Antibody Fv design against dTDP-4-dehydrorhamnose 3,5-epimerase

The target was dTDP-4-dehydrorhamnose 3,5-epimerase from Bacillota.

Target sequence: MVVLEQKNGCILLENKKINDNRGWFSVQINADELSKYGFKRIVQLNHSLTLEKGVIRGFNYQAAPFQQMKIVRCVSGSIYSVGVDIDPHSINFGKWVGYVLSADNCKLMLVPRTFAHGFITLEENSEMEYFTDEIYSFESAKSIRFDDPDIGVDWTVNGKICPNENIISEKNRCAGMISDLRKEMA

Starting Fv, numbered sequentially along each chain: VH: DVKLVESGGGLVKLGGSLKLSCAASGFDVYSYWMSWVRQTPEKRLELVAVISPFLKSTYYPDTVKGRFTISRDNAQNTLYLQMSSLKSEDTALYYCARGLKPGSNGLGYWGQGTTLTVSS VL: DVVMTQTPLSLPVSLGDQASISCRSSQSFSNIFLINRIHWYLQKPGQSPKLLIYKVSDRASGVPDRFSGSGSGTDFTLKISRVEAEDLGVYFCSQSLGFSATFGGGTKLEIK

Predicted starting complex, target first:
Amino acid sequence: MVVLEQKNGCILLENKKINDNRGWFSVQINADELSKYGFKRIVQLNHSLTLEKGVIRGFNYQAAPFQQMKIVRCVSGSIYSVGVDIDPHSINFGKWVGYVLSADNCKLMLVPRTFAHGFITLEENSEMEYFTDEIYSFESAKSIRFDDPDIGVDWTVNGKICPNENIISEKNRCAGMISDLRKEMA
Amino acid sequence: DVKLVESGGGLVKLGGSLKLSCAASGFDVYSYWMSWVRQTPEKRLELVAVISPFLKSTYYPDTVKGRFTISRDNAQNTLYLQMSSLKSEDTALYYCARGLKPGSNGLGYWGQGTTLTVSS
Amino acid sequence: DVVMTQTPLSLPVSLGDQASISCRSSQSFSNIFLINRIHWYLQKPGQSPKLLIYKVSDRASGVPDRFSGSGSGTDFTLKISRVEAEDLGVYFCSQSLGFSATFGGGTKLEIK
Repeated sequence: MVVLEQKNGCILLENKKINDNRGWFSVQINADELSKYGFKRIVQLNHSLTLEKGVIRGFNYQAAPFQQMKIVRCVSGSIYSVGVDIDPHSINFGKWVGYVLSADNCKLMLVPRTFAHGFITLEENSEMEYFTDEIYSFESAKSIRFDDPDIGVDWTVNGKICPNENIISEKNRCAGMISDLRKEMA
Repeated sequence: DVKLVESGGGLVKLGGSLKLSCAASGFDVYSYWMSWVRQTPEKRLELVAVISPFLKSTYYPDTVKGRFTISRDNAQNTLYLQMSSLKSEDTALYYCARGLKPGSNGLGYWGQGTTLTVSS
Repeated sequence: DVVMTQTPLSLPVSLGDQASISCRSSQSFSNIFLINRIHWYLQKPGQSPKLLIYKVSDRASGVPDRFSGSGSGTDFTLKISRVEAEDLGVYFCSQSLGFSATFGGGTKLEIK
């Protein structure tokens, strides 16, 4: 497992493939290596299938005390995975980091517990999974609008994808803005 | 190569209605934050309508809320401002503007404007 | 709502002078400086506004480095290190927050 980039607290990781004439093998999760980055316990593994390309999910997080660090991977297909710093005390508050994760590239994204997470599918039938170090808490589950202009994510991924407006959930349509987190802190 | 061309301005009586158009080229209106900004006779700039990329979420300041409607036609690559219940304070030069980048609503590109005059 | 107050209203200069334009917001931005978007526009005579500076200090494409923006909290400044004839016109500051934006009243940069 190799660190490809660290930016704003997010970490892009790559797993080694061992190839032969039958296919390949790769260790995808190594608990000892992940513990070096503060991900000390796998509590949940979540898996999703998104049928169409250009489908946006998120931004999602859990409020304290149930904040989650996430290890995100793409099991089938391809996604653009995005983390947003939602800590109002951070110098990087509202800044975002995005990475292409795919079945073929064997990359992982570590998302810190003070971040919100979302993604857009780049292929049909994309399967994402993520590991968390904290359980799901309905009362703590929160969302921020994915199109928040104060965050400014380019969901076209430099023109690579056309977002599909027809598949966006009502939860995401009704989510608050990142500026609302500033008010909660004051 | 980004161009925005407003049209449809004119003279309208108090309480009247008018629809402005903004023909866009060099980009897809679907993918950008699009806005209408007016410049009053006193030269003040006021945002009057915003539409988000993809979702068609809209914003209006209280001064025009309920009277103005922003929309777009992605096939024609055109932005619209439907105005109704017009007041004398709506007299202005109306600009169409595009966000600087796909995710941003900083007003990076502006048209030449079209004039609305509301008379008694 | 946010009120943006610009000073001065008129700024007479000689070519080659340094110019400084102030913009004050009615809301403080000290805790969320990086997500609050203070922008500067130039409107030359007979033209539409053009973006010069976004996010307090980032120059738009093609804007010369003699233009610089700074500030925090409620106070923001646009500086022109050496005024050229093409810099004359009206400068507007603006704040965007969420879907909303407000503009300052403008500062006219003109020859003495």

All structures and effects on binding described here were computed predictions, and none was measured.

The first variant combined heavy-chain Y30E, S31A and G103F with light-chain G98R, and the modelled interface deteriorated sharply. No reliable binding arrangement emerged. Heavy-chain Tyr30 had rested against target Cys162 and Glu165, so glutamate there may have met charge repulsion. Both glycines had also lain near the target, light-chain Gly98 bonding through its backbone to target Asp150, and larger residues may not have fitted.

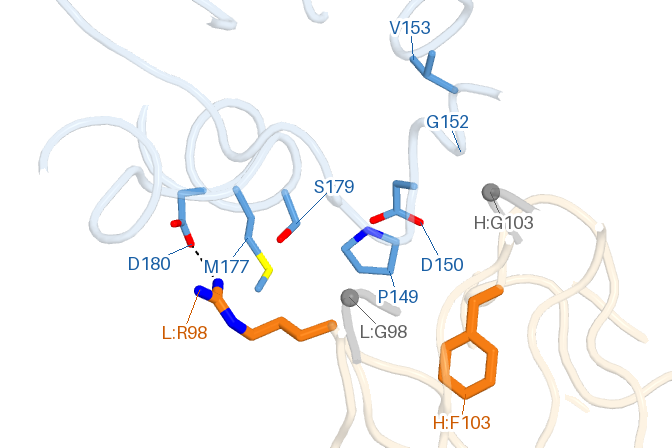
Light-chain G98R and heavy-chain G103F near target Pro149, Asp150 and Gly152, with old side chains in gray, new ones in orange and target residues in blue. These views use one predicted model apiece and draw its polar contacts as dashes; the discussion ignores those that don't recur across predictions.

Heavy-chain F54Q alone brought a large predicted loss. Phe54, in CDR-H2, had lain against target Pro163, and with glutamine the Fv could not be placed with confidence. Aromatic rings stack well on proline, and a flexible polar amide was probably a poor substitute.

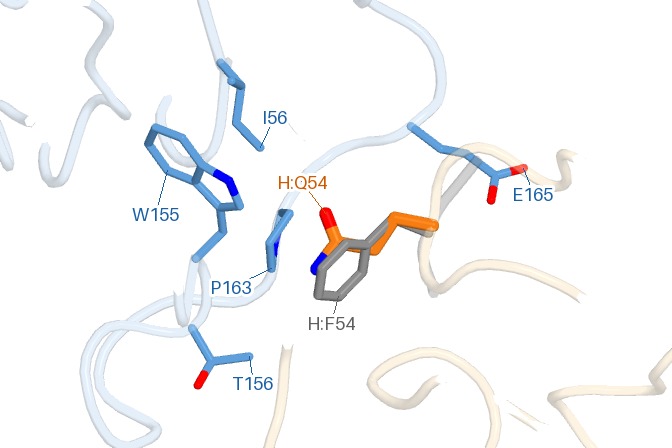
Heavy-chain F54Q laid onto the incumbent's pose, near target Trp155, Pro163 and Glu165.

With light-chain R37L, predicted binding was much weaker. Arg37, in CDR-L1, had touched target Asp150 and hydrogen-bonded to its backbone. Leucine kept the contact but lost the bond, suggesting that this acidic loop called for a hydrogen-bond donor, ideally a positively charged one.

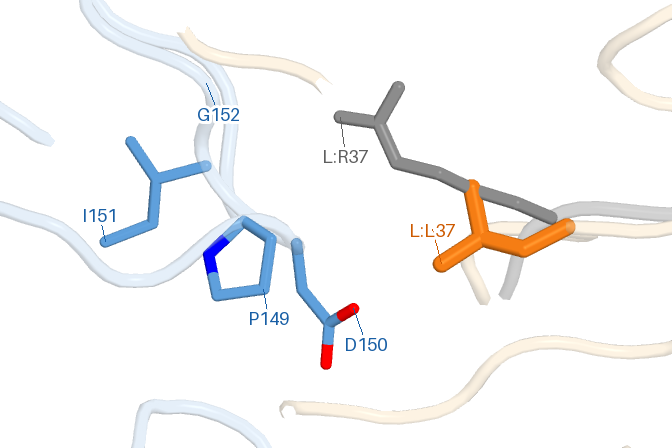
Light-chain R37L beside target Pro149 and Asp150.

Heavy-chain F54Y and P102E, together with light-chain R37W, also gave a large predicted loss. The complex was too uncertain to show new contacts. Heavy-chain Pro102 had sat against target Asp154, where glutamate could be repelled, and tryptophan removed the positive charge near target Asp150. The effect of tyrosine at heavy-chain 54 could not be separated from these.

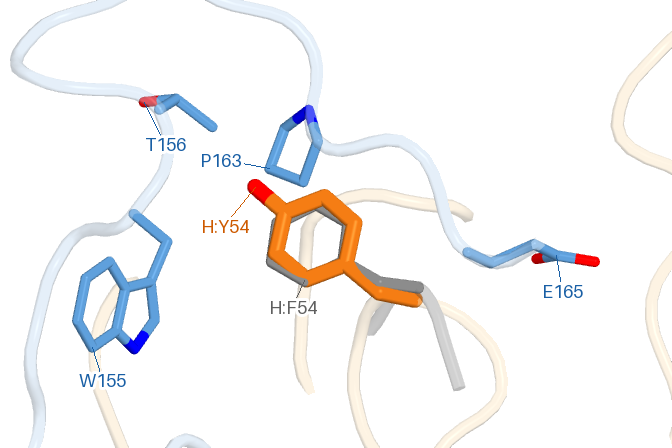
Heavy-chain F54Y laid onto the incumbent's pose, near target Thr156, Pro163 and Glu165.

Heavy-chain F54S made the modelled interface far worse. As with glutamine, no dependable pose remained. Serine offers little surface to cover target Pro163, and the two single changes together pointed to a need for a large nonpolar side chain here.

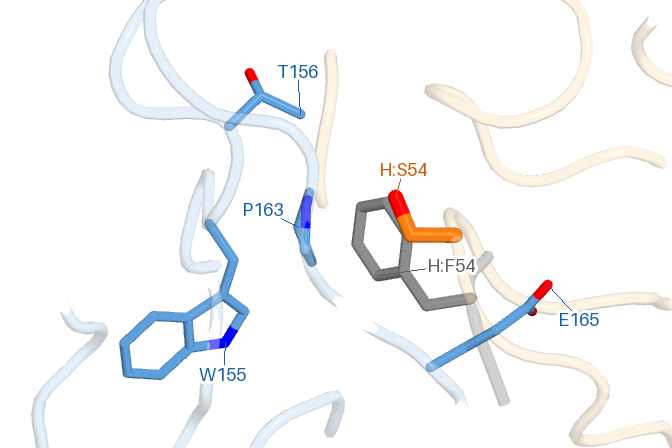
Heavy-chain F54S near target Trp155, Thr156 and Pro163.

Heavy-chain S31L produced a predicted gain and became the incumbent. Ser31, in CDR-H1, had only grazed target Thr156, whereas leucine reached both Thr156 and Pro163, plausibly extending the nonpolar patch beside heavy-chain Phe54. That ring gained contact with target Phe146. Target Glu165 exchanged its salt bridge with heavy-chain Lys56 for one with framework Arg72 and a hydrogen bond from Asn74, while heavy-chain Tyr30 left target Cys162.

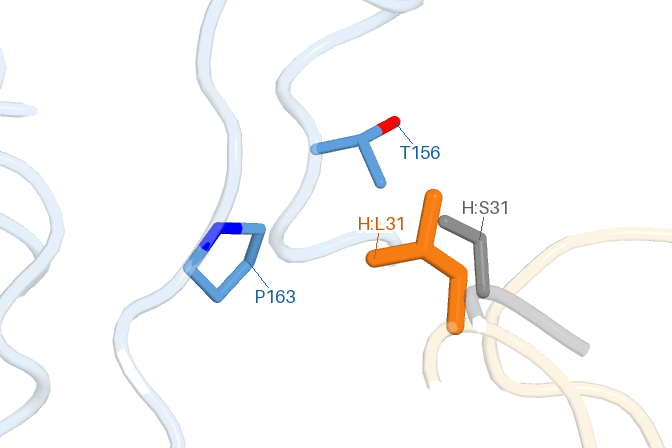
Heavy-chain S31L beside target Thr156 and Pro163.

Predicted binding was far weaker with heavy-chain P53I, L55N and G103Y, and the variant had no well-defined placement. Leu55 had nestled among target Phe146, Asp147, Ile168 and Arg173, a partly hydrophobic site that asparagine may have filled poorly. Heavy-chain Pro53 and Gly103 had made only light contact, but replacing them could have altered loop shape or crowded the target.

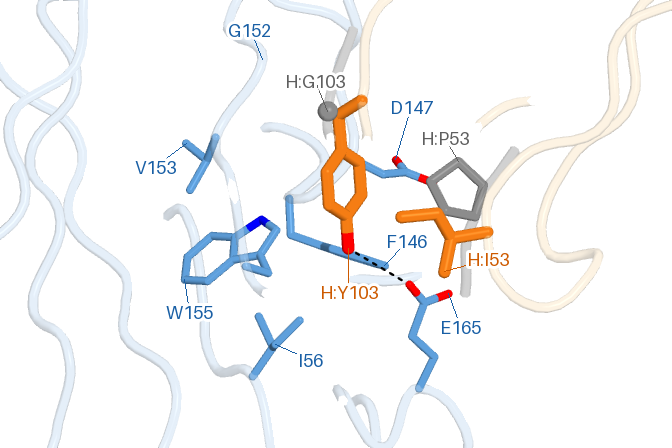
Heavy-chain G103Y and P53I near target Phe146, Asp147, Gly152 and Val153.

Light-chain I32S left predicted binding essentially unchanged, and the incumbent stayed. Isoleucine's contact with target Arg182 gave way to a serine hydrogen bond to the backbone of target Ile91, and neighbouring light-chain Phe33 gained contact with target Phe93 and Ile178. The exchange apparently balanced out.

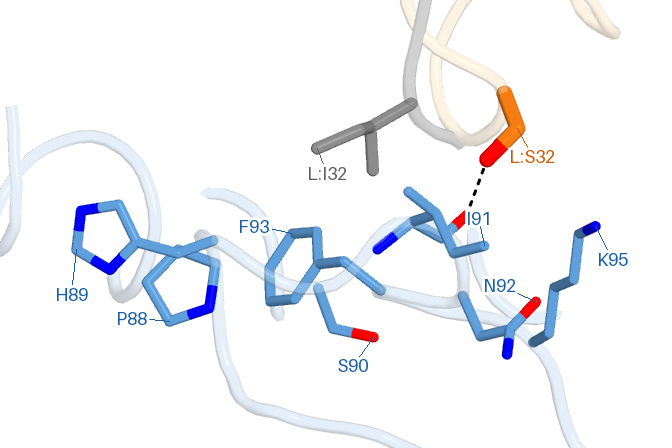
Light-chain I32S near target Ile91, Phe93 and Lys95.

The combination of heavy-chain S52H, F54V and P102R with light-chain I32L caused a large predicted loss. The Fv settled in a different position. Heavy-chain His52 bonded to the backbone of target Asp147 and Arg102 formed a salt bridge with target Asp154, but Val54 lacked the ring's contacts with target Phe146, Trp155 and Glu165. Heavy-chain Leu31 lost target Thr156 and Pro163, and light-chain Leu32 found no stable partner. The new polar bonds seemingly did not make up for the lost packing.

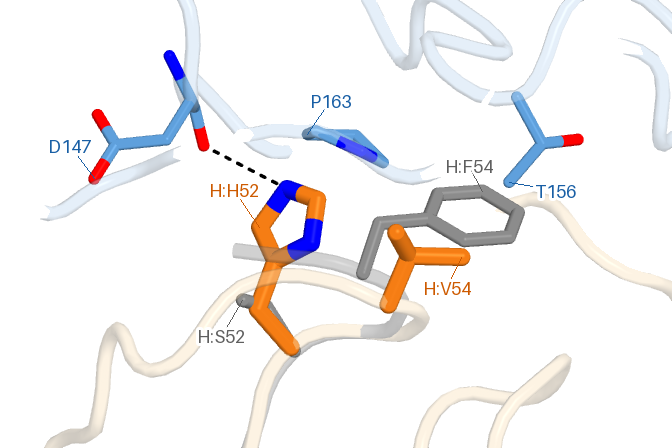
Heavy-chain F54V and S52H near target Asp147, Thr156 and Pro163, with the old binder laid onto the new pose.

With heavy-chain L55Y and light-chain I35Q and R37K, the modelled interface improved, and all three were carried forward. Heavy-chain Tyr55 kept leucine's contacts, added target Arg145 and hydrogen-bonded to the backbone of target Asn172. Light-chain Lys37 preserved the salt bridge to target Asp150 and the bond to the Pro149 backbone that arginine made in the incumbent, while position 35 had no lasting contact before or after. Heavy-chain Trp33 also gained a bond to the target Asp147 backbone. The tyrosine, a ring with a polar tip in a mixed site, seemed the likeliest contributor, though it was not tested alone.

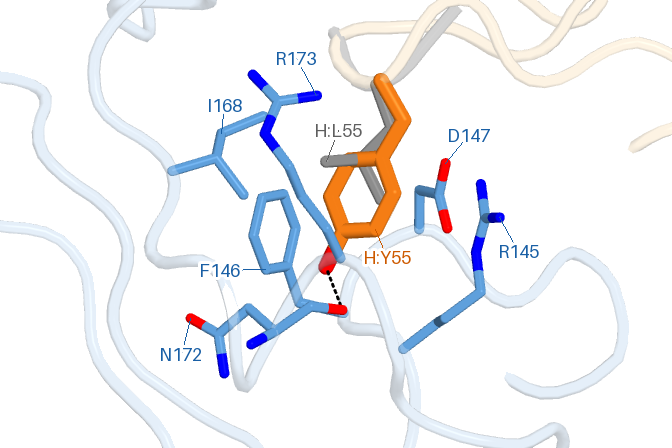
Heavy-chain L55Y among target Arg145, Phe146, Ile168, Asn172 and Arg173.

Heavy-chain Y30D, P53G, Y55H and G103A together weakened predicted binding greatly, leaving no trustworthy pose. Aspartate put a negative charge where Tyr30 had met target Glu165, and histidine may have been too short to reach target Asn172 as Tyr55 had. Glycine at heavy-chain 53 could also have loosened CDR-H2.

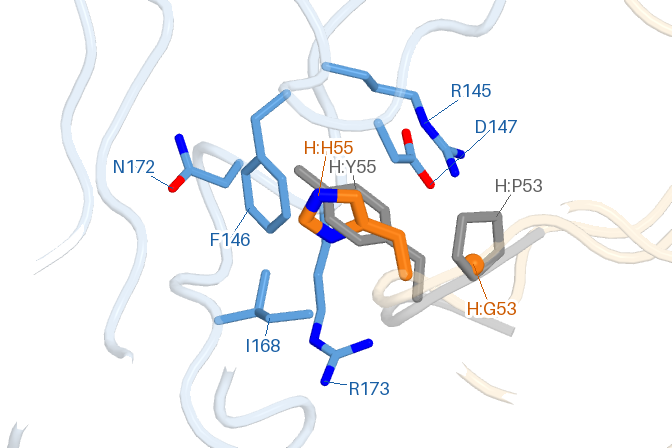
Heavy-chain Y55H and P53G laid onto the incumbent's pose, near target Phe146, Asp147 and Asn172.

A large predicted loss followed heavy-chain L100K, S104G and N105Y with light-chain F33G. Light-chain Phe33 had lain against target Phe93, Gly94, Asp150 and Ile178, whereas glycine merely brushed Ile91 and Phe93. Light-chain Leu34 moved onto target Phe93, but Lys37 lost its bond to the target Pro149 backbone. Heavy-chain Tyr105 traded asparagine's contact with target Pro149 for a bond to the Gly152 backbone, while Lys100 and Gly104 made no persistent contact. Removing the light-chain ring was a plausible cause, though not an isolated one.

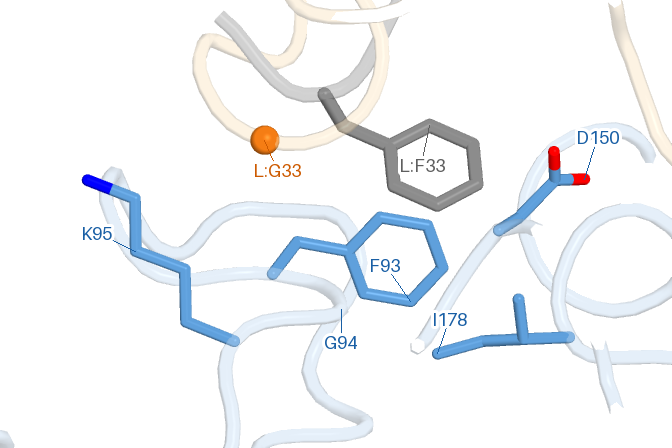
Light-chain F33G near target Phe93, Gly94, Asp150 and Ile178.

The modelled interface deteriorated severely with heavy-chain S52D and Y55V plus light-chain I32V and L34F. No convincing complex was predicted. Heavy-chain Ser52 had hydrogen-bonded to target Arg145 and Asp147, so aspartate may have been repelled by the latter, and valine could not offer tyrosine's reach. In the light chain, Leu34 had touched target Arg182, while Ile32 had been peripheral.

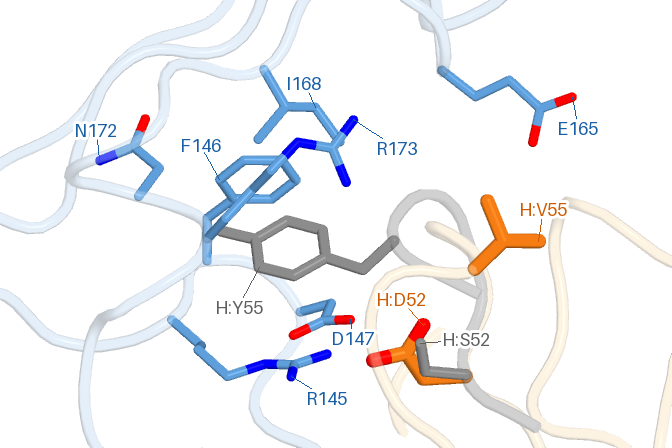
Heavy-chain Y55V and S52D laid onto the incumbent's pose, near target Arg145, Asp147 and Asn172.

Heavy-chain W33Y, Y55V and G103S gave weaker predicted binding. Val55 still touched target Phe146, Asp147 and Ile168 but no longer reached Arg145, Asn172 or Arg173. Heavy-chain Tyr33 kept the backbone bond to target Asp147 and the Pro149 contact but lost tryptophan's packing against Asp147, and Ser103 only skimmed target Pro149. Heavy-chain Leu31 and Pro102 also lost target contacts. The smaller side chains at 33 and 55 probably covered the target less fully.

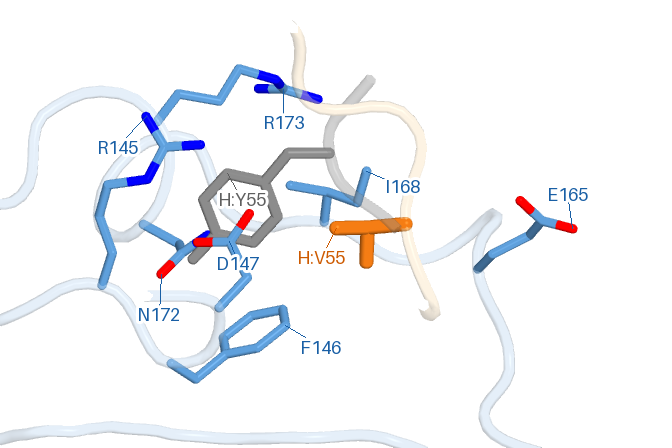
Heavy-chain Y55V near target Phe146, Asp147, Ile168 and Asn172.

Predicted binding was stronger with heavy-chain Y30H and S57T plus light-chain I32S and F99M, and this variant became the incumbent. Heavy-chain His30 stayed against target Glu165 but lost the bond to the Pro163 backbone, and Thr57 kept the bond to target Arg145. Light-chain Ser32 again bonded to the target Ile91 backbone, while Met99 touched target Met177 more lightly than phenylalanine had. Heavy-chain Tyr55 gained bonds to target Asn172 and the Ser169 backbone, although heavy-chain Leu31, Ser52 and Arg72 each lost an interaction. Better seating of Tyr55 may have helped, but the contacts did not single out any change.

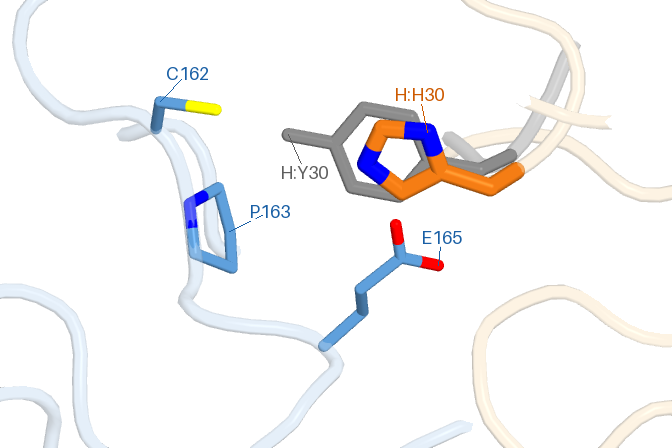
Heavy-chain Y30H beside target Cys162, Pro163 and Glu165.

Light-chain L97N resulted in a predicted loss and was not kept. Leu97, in CDR-L3, had just grazed target Asp150, and asparagine added only faint contacts with target Ser179 and Met185. Heavy-chain Asn105 gained a bond to target Asp150, but light-chain Lys37 lost its bond to the target Pro149 backbone, so the effect may have been indirect.

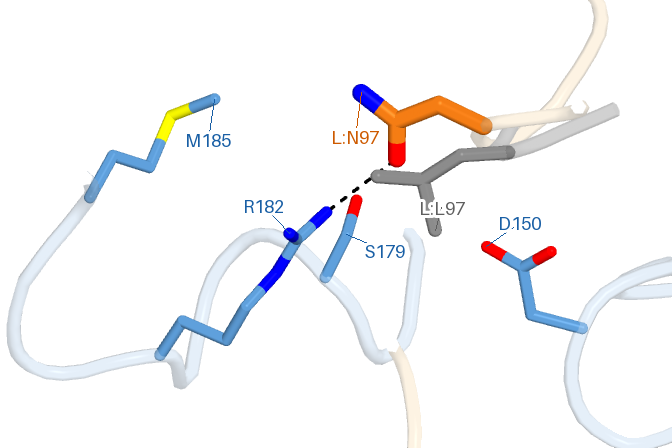
Light-chain L97N near target Asp150, Ser179 and Met185.

The best design carried heavy-chain Y30H, S31L, L55Y and S57T with light-chain I32S, I35Q, R37K and F99M. Its interface was confidently modelled, and its predicted binding was far stronger than the starting design's.

Final sequence: VH: DVKLVESGGGLVKLGGSLKLSCAASGFDVHLYWMSWVRQTPEKRLELVAVISPFYKTTYYPDTVKGRFTISRDNAQNTLYLQMSSLKSEDTALYYCARGLKPGSNGLGYWGQGTTLTVSS VL: DVVMTQTPLSLPVSLGDQASISCRSSQSFSNSFLQNKIHWYLQKPGQSPKLLIYKVSDRASGVPDRFSGSGSGTDFTLKISRVEAEDLGVYFCSQSLGMSATFGGGTKLEIK

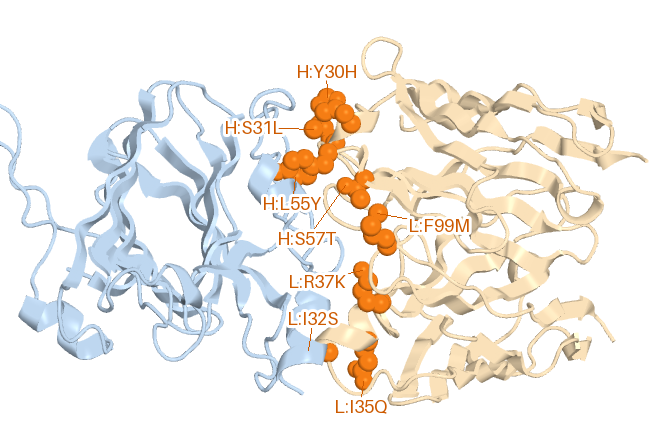
The final complex, with the target in pale blue, the binder in pale orange and side chains that differ from the start as orange spheres.

Overall, the predictions favored nonpolar cover for target Pro163, supplied by heavy-chain Phe54 and Leu31, and a positively charged donor at light-chain 37 for target Pro149 and Asp150. Single changes supported these preferences. Combined changes suggested tyrosine at heavy-chain 55 for the site running from target Arg145 to Arg173, tryptophan at heavy-chain 33 over target Asp147 and Pro149, and phenylalanine at light-chain 33 against target Phe93 and Ile178. A small hydroxyl side chain at heavy-chain 57 suited target Arg145.

The predictions disfavored glutamine or serine at heavy-chain 54, leucine at light-chain 37 and asparagine at light-chain 97. On the less direct evidence of combined changes, they also argued against shrinking heavy-chain Tyr55 or light-chain Phe33, replacing heavy-chain Pro53 or Gly103, and placing acidic side chains at heavy-chain 30, 52 or 102, which faced target Glu165, Asp147 and Asp154 respectively.